Nanobody substitutions against a bacterial 4Fe-4S ferredoxin-type domain-containing protein

Target sequence: MNSPADKVTIEKKRCKGCELCVIFCPRKRISMSAGLNAYGVRYAVFTDETGEAACNSCGFCYLVCPEVAIEIRK

Starting nanobody (VHH), numbered sequentially along the chain: QVQLQESGGGLVQPGGSLRLSCAASGSTYSPFIMGWYRQDPGKGRELVALINTYGRTLYAGSVKGRFTISRDNAKNTVYLEMSSLKPEDTAVYYCNAYILYPSGRLEEFWGQGTQVTVSS

Folding the sequences together gives this model.
Amino acid sequence: MNSPADKVTIEKKRCKGCELCVIFCPRKRISMSAGLNAYGVRYAVFTDETGEAACNSCGFCYLVCPEVAIEIRK
Amino acid sequence: QVQLQESGGGLVQPGGSLRLSCAASGSTYSPFIMGWYRQDPGKGRELVALINTYGRTLYAGSVKGRFTISRDNAKNTVYLEMSSLKPEDTAVYYCNAYILYPSGRLEEFWGQGTQVTVSS
């Protein structure tokens, strides 16, 4: 789910499923997983696209995550 | 309703400094995120800096190291300290805030803008 080329990396083991990053992502590149992490919650998953749907590296997801589980690749 | 009031803009020489302020009023909920965007005529607004309620910051690359964002949660006020100003920093600077309500609804607010001009 995270790849070396992803603009956004999400550490699933730190995610507690609050969905703030989904709410704040203007390009809707973050969704919640089908499976559960060790906390028993769905965790956030980043999926990029091309063109106008692509992640614009705005950093909102990083900014809003209370668990500091998200990093923006430079 | 919710109002964002900017202050501190003006005319300054290259290499100079300015401090922008923006106070949010009209809601019992403190903004989760506050910050600044700027806009040249005929272009879209670009991010300058954002700060969340806990003090974590995010800067545009073009201002990193020269601008500092901070906030006073008791006053619902965000500040932008701008130093080493360049002519390319000339723009209208807009205060931006996001309130996240207990329902989970997110609402975005904008100020009216304050002009910053960096010119000899």

None of these binders has been made or assayed, and all structures and binding effects are computed predictions.

Step 1. As long as Arg56→Leu and Leu106→Ile are included, the binder is predicted to fall far short of the parent sequence, here the starting design. In the parent, CDR2 Arg56 hydrogen-bonds to the backbone of target Tyr62 and Cys65 and lies against Tyr62, Leu63 and Val68, while CDR3 Leu106 touches the target's helical Ile23 and Phe24. The variant cannot be placed reliably. Leucine's side chain cannot hydrogen-bond, but either substitution could be responsible.

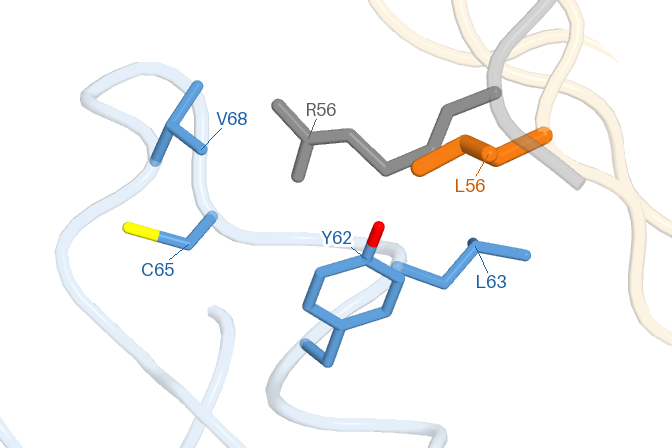
Arg56→Leu near target Tyr62, Leu63, Cys65 and Val68, with the old side chain gray, the new one orange and the target blue. Only one of the repeated predictions is pictured each time, with dashes for its possible hydrogen bonds; some don't hold up in repeat predictions, and the text doesn't count them.

Step 2. Note on Arg56→Met with Leu106→Val: predicted affinity weakens. Again no dependable binding geometry emerges. Methionine offers some of arginine's length without its hydrogen-bond donors, and valine shortens the side chain facing target Ile23 and Phe24.

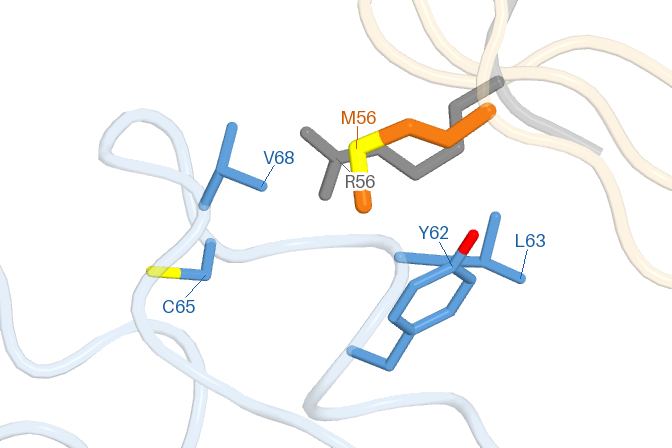
Arg56→Met beside target Tyr62, Leu63, Cys65 and Val68.

Step 3. When Ser103→Tyr and Gly104→Asn are introduced into CDR3, predicted binding improves. Binder position 103 makes no lasting target contact with either residue. Gly104 only grazes target Ile23, whereas Asn104 rests against it. That added surface may help, though the substitutions are not tested separately. Both carry forward.

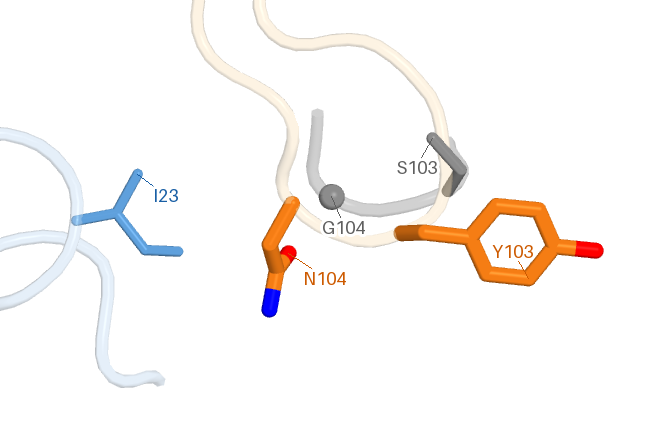
Ser103→Tyr and Gly104→Asn, shown with target Ile23.

Step 4. After Phe32→Leu and Leu58→Tyr, the binder is expected to hold the target more tightly than the parent sequence does. In CDR1, Leu32 keeps target Phe24 but gives up Val64. In CDR2, Leu58 reaches only target Gly59, whereas Tyr58 spreads across Ser57, Cys58, Gly59, Tyr62, Leu63 and Ile72 and hydrogen-bonds to the Ser57 backbone. A broad ring with a polar tip plausibly suits this mix of loop backbone and hydrophobic side chains. Both substitutions are kept.

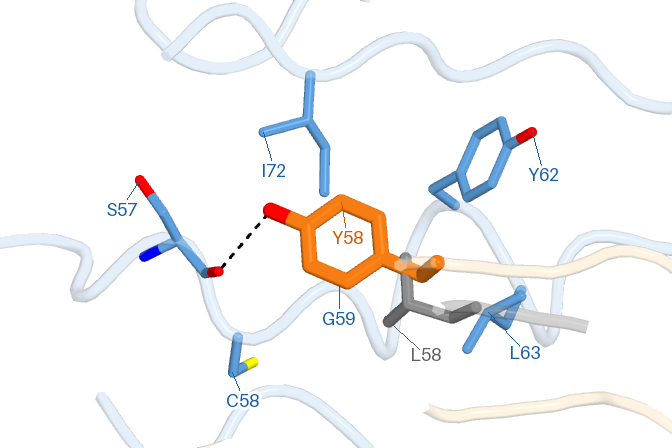
Leu58→Tyr among target Ser57, Cys58, Gly59, Tyr62, Leu63 and Ile72.

Step 5. The predicted affinity of the Tyr58→Glu variant comes out far behind the parent sequence. Glutamate forms a salt bridge with target Lys74 and still touches Gly59, Tyr62 and Leu63, but loses Ser57, Cys58 and Ile72. Binder Leu32 and Leu100 pick up target Val64 and Leu20 respectively, while binder Ile33 loses target Phe60. The charge pair apparently cannot replace the ring's coverage and backbone hydrogen bond.

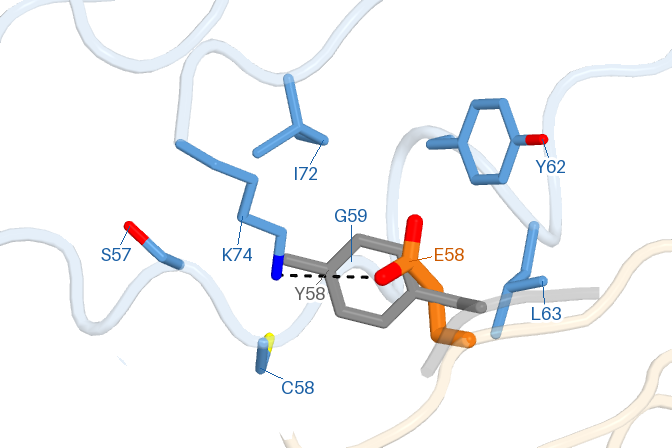
Tyr58→Glu with target Ser57 to Gly59, Tyr62, Leu63, Ile72 and Lys74.

Step 6. With Tyr98→Pro included, the binder is predicted to outbind the parent sequence. Both residues at this CDR3 position contact target Phe24 and Phe60, and binder Leu100 now reaches Phe24 too. Proline's compact, rigid ring may shape the loop so that Leu100 can settle there. Pro98 joins the parent.

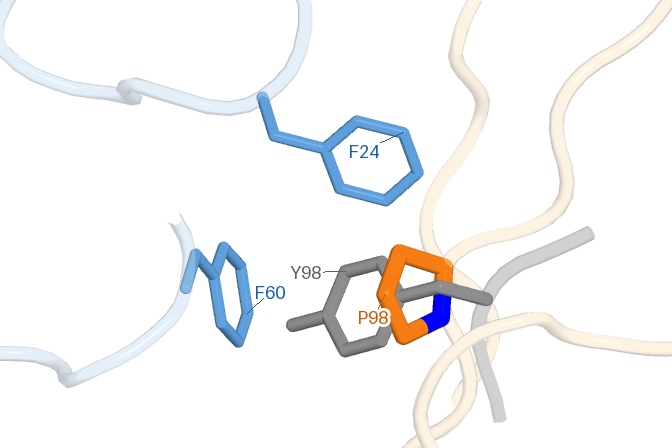
Tyr98→Pro next to target Phe24 and Phe60.

Step 7. Note on Arg56→Val: predicted affinity drops sharply, and the model finds no convincing placement. This substitution stands alone, so the loss belongs to binder position 56. Valine is short and nonpolar, which suggests that the arginine's hydrogen bonds to the backbone of target Tyr62 and Cys65 help anchor the complex.

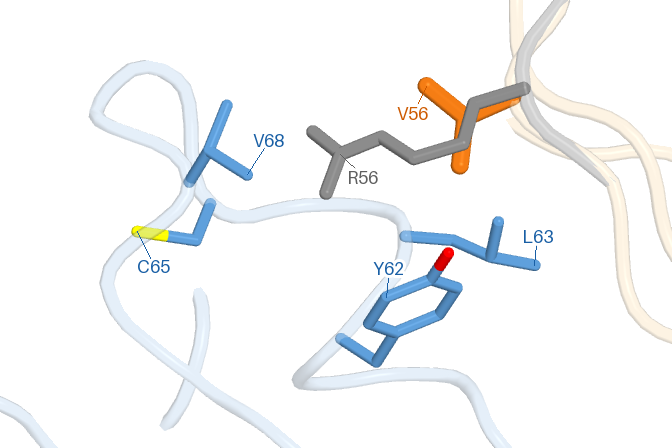
Arg56→Val overlaid on the parent's pose, with target Tyr62, Leu63, Cys65 and Val68.

Step 8. When Tyr58→Asn is introduced, modelled binding is weakened. Asparagine hydrogen-bonds to target Lys74 and the backbone of target Cys58, but gives up the ring's broad footprint, which in the current parent also takes in Lys74. Binder Leu47 gains target Cys58, and binder Arg56 loses target Leu63. Hydrogen bonds alone seem insufficient here.

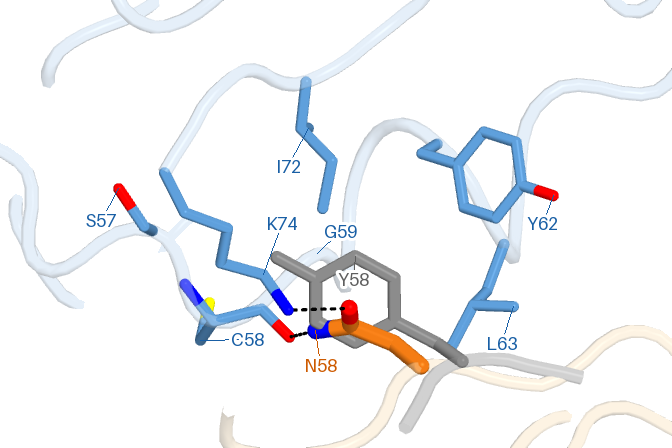
Tyr58→Asn with target Ser57 to Gly59, Tyr62, Leu63, Ile72 and Lys74.

Step 9. After Ile33→Glu and Leu100→Ser, the binder is predicted to hold on far more loosely than the parent sequence. In the parent, CDR1 Ile33 sits against target Phe24, Phe60 and Leu63, and CDR3 Leu100 against Phe24. The variant's position is unresolved. Charged and polar groups are probably poor partners for this hydrophobic patch, though their separate effects are unknown.

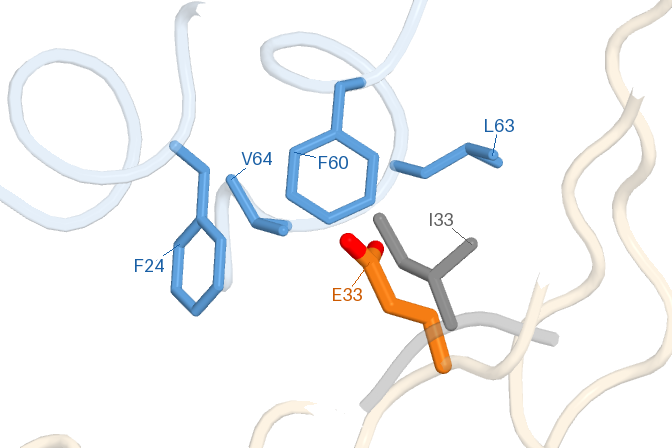
Ile33→Glu facing target Phe24, Phe60, Leu63 and Val64.

Step 10. The computed affinity of the Tyr58→Leu variant trails that of the parent sequence. Leucine touches only target Gly59 and Tyr62, and the hydrogen bond to target Ser57 disappears. This reversion isolates one substitution from step 4 and shows that the tyrosine contributes in its own right.

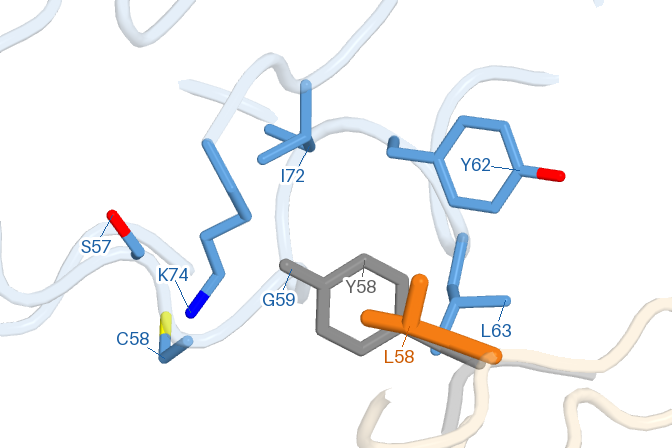
Tyr58→Leu with target Ser57 to Gly59, Tyr62, Leu63, Ile72 and Lys74.

Step 11. As long as Ile33→Val and Pro98→Arg are present, the binder is expected to underperform the parent sequence. Val33 keeps target Phe60 but loses Phe24 and Leu63. Arg98 still meets target Phe24 and Phe60, yet binder Leu100 loses Phe24 and binder Asn52 no longer lies against target Leu63. The smaller valine, or a flexible charged residue replacing proline, could loosen this hydrophobic cluster.

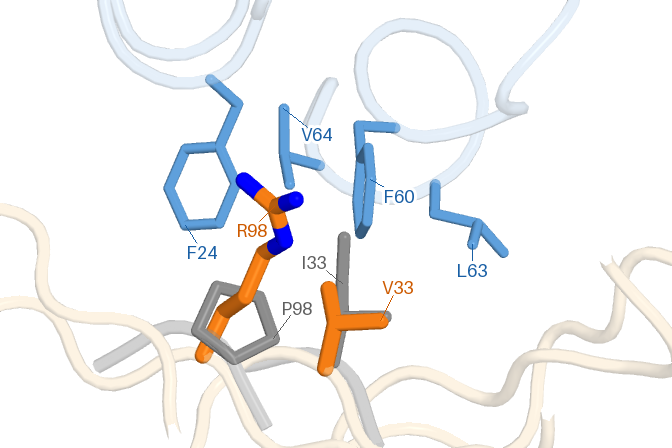
Ile33→Val and Pro98→Arg near target Phe24, Phe60, Leu63 and Val64.

Step 12. Note on Asn52→Arg with Tyr58→Gly: predicted affinity falls steeply. The binder adopts a different pose. In CDR2, Arg52 preserves asparagine's contact with target Leu63 and the hydrogen bond to its backbone, whereas Gly58 merely brushes target Phe60 and Leu63. Losing the ring is the likelier cause, although Arg52 may contribute.

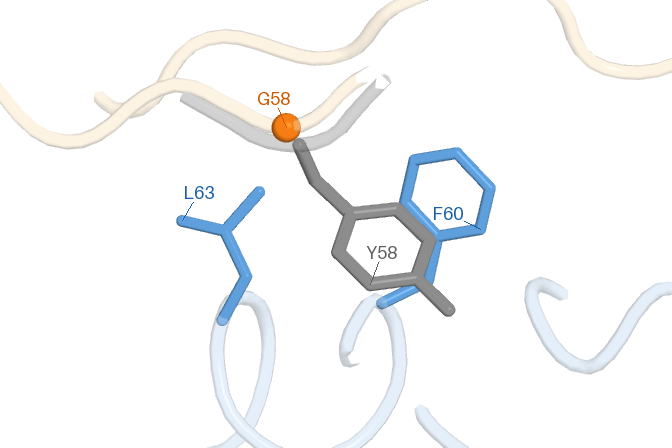
Tyr58→Gly with target Phe60 and Leu63, the parent binder overlaid on the new pose.

Step 13. When Leu32→Met and Tyr58→Pro are introduced, predicted binding is greatly weakened. The pose shifts. Met32 keeps target Phe24, and both it and binder Ile33 gain target Val64, but Pro58 retains only target Leu63. Proline lacks tyrosine's reach and may distort the local backbone, and the added Val64 contacts evidently do not compensate.

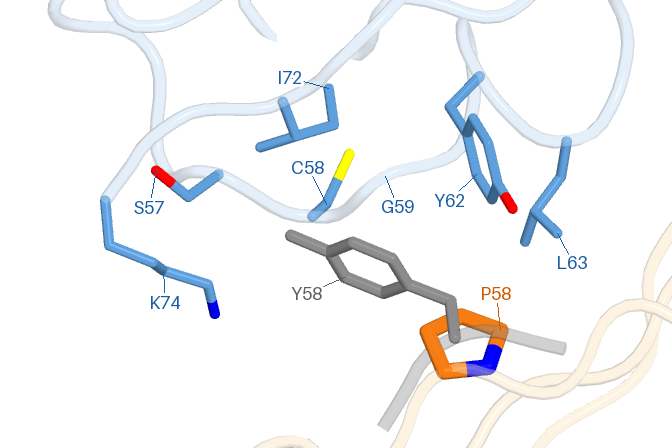
Tyr58→Pro with target Ser57 to Gly59, Tyr62, Leu63, Ile72 and Lys74.

Step 14. After Leu50→Gly and Leu100→Val, the binder's modelled grip is much looser than that of the parent sequence. CDR2 Leu50 covers target Phe60 and Leu63, while glycine scarcely reaches Leu63. Val100 keeps target Phe24, and binder Leu47 gains target Cys58. A gap left at binder position 50 is the more plausible explanation, but it is not isolated.

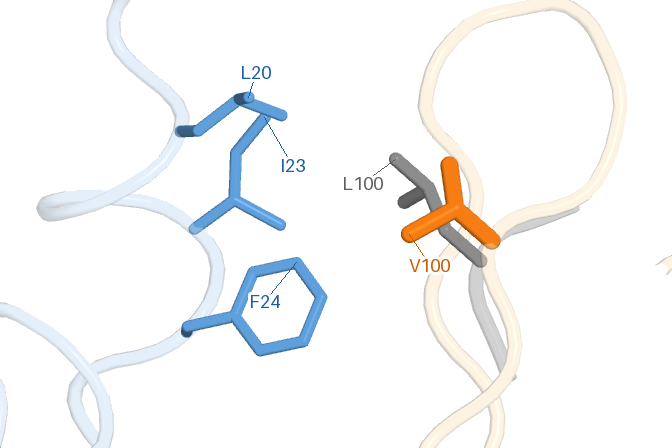
Leu100→Val beside target Leu20, Ile23 and Phe24.

Step 15. The variant with Arg56→Val and Leu106→Tyr comes out far behind the parent sequence in predicted affinity. No trustworthy complex is obtained. Val56 alone does comparable damage in step 7, so this says little about how Tyr106 suits target Ile23 and Phe24, except that it offers no rescue.

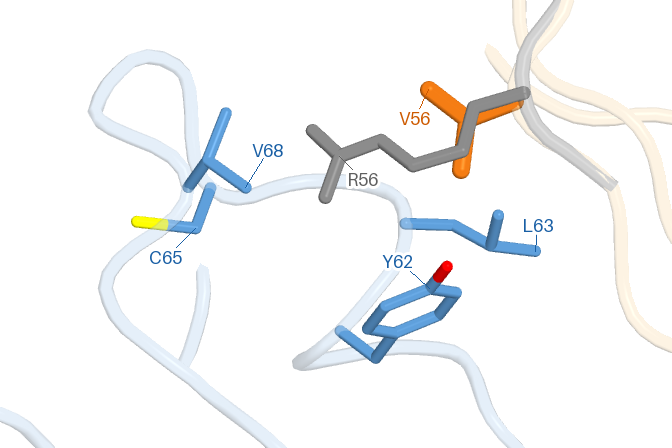
Arg56→Val superimposed on the parent's pose, with target Tyr62, Leu63, Cys65 and Val68.

Step 16. With Ile33→Val alone, the binder is predicted to track the parent sequence closely. Valine keeps target Phe60 and Leu63 and loses Phe24, so a slightly smaller branched hydrophobe appears adequate. This points to Pro98→Arg, alone or in combination, as the problem in step 11. The parent retains Ile33.

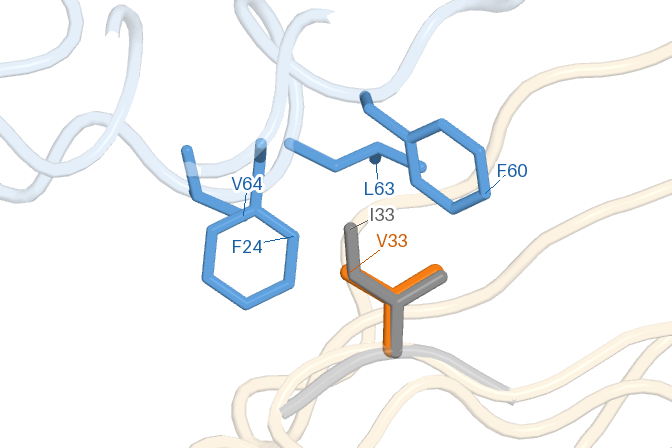
Ile33→Val facing target Phe24, Phe60, Leu63 and Val64.

Step 17. Note on Ile33→Leu with Leu106→Gln: predicted affinity is much reduced. The variant has no reliable placement to interpret. Leucine changes the branching next to target Phe24, Phe60 and Leu63, and glutamine puts a polar amide where Leu106 meets target Ile23 and Phe24. Either could disturb the fit.

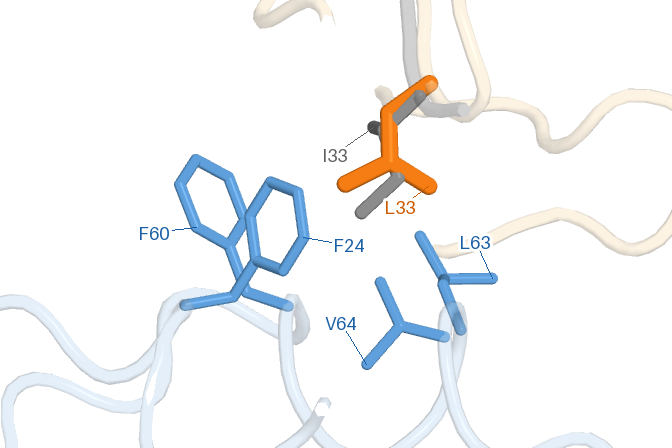
Ile33→Leu near target Phe24, Phe60, Leu63 and Val64.

The best design is the step 6 sequence, carrying Phe32→Leu, Leu58→Tyr, Tyr98→Pro, Ser103→Tyr and Gly104→Asn. It is predicted to bind far better than the starting design, with a confidently modelled interface that also includes a backbone hydrogen bond from binder Tyr59 to target Lys74.

Final sequence: QVQLQESGGGLVQPGGSLRLSCAASGSTYSPLIMGWYRQDPGKGRELVALINTYGRTYYAGSVKGRFTISRDNAKNTVYLEMSSLKPEDTAVYYCNAPILYPYNRLEEFWGQGTQVTVSS

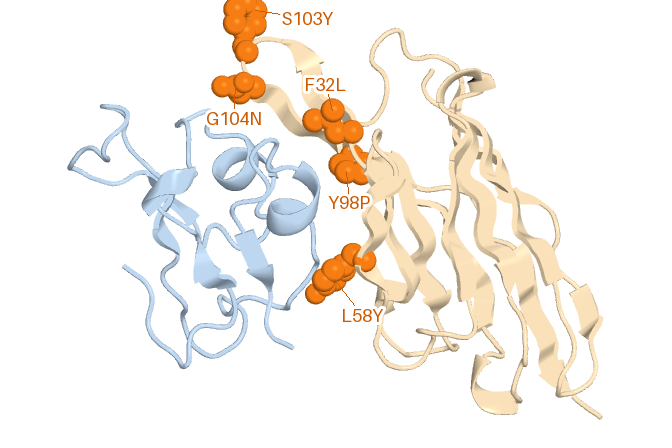
The final complex, with the target pale blue, the binder pale orange and side chains that differ from the start as orange spheres.

Against this target, the predictions favor arginine at binder position 56, reaching the backbone of target Tyr62 and Cys65, and tyrosine at binder position 58, covering the target's Ser57 to Gly59 loop and its neighbors. Binder Asn52 adds a hydrogen bond to the backbone of target Leu63.

Over the target's helical patch of Ile23, Phe24, Phe60 and Leu63, they favor nonpolar binder side chains: isoleucine or valine at 33, proline at 98, and leucine at 32, 50, 100 and 106. The evidence for those leucines, and for binder Tyr103 and Asn104, comes only from paired substitutions.

The predictions argue against nonpolar replacements for binder Arg56, against trading binder Tyr58 for a smaller residue even when it brings a salt bridge or new hydrogen bonds, and, less certainly, against placing charges, polar groups or gaps over the middle of the hydrophobic patch.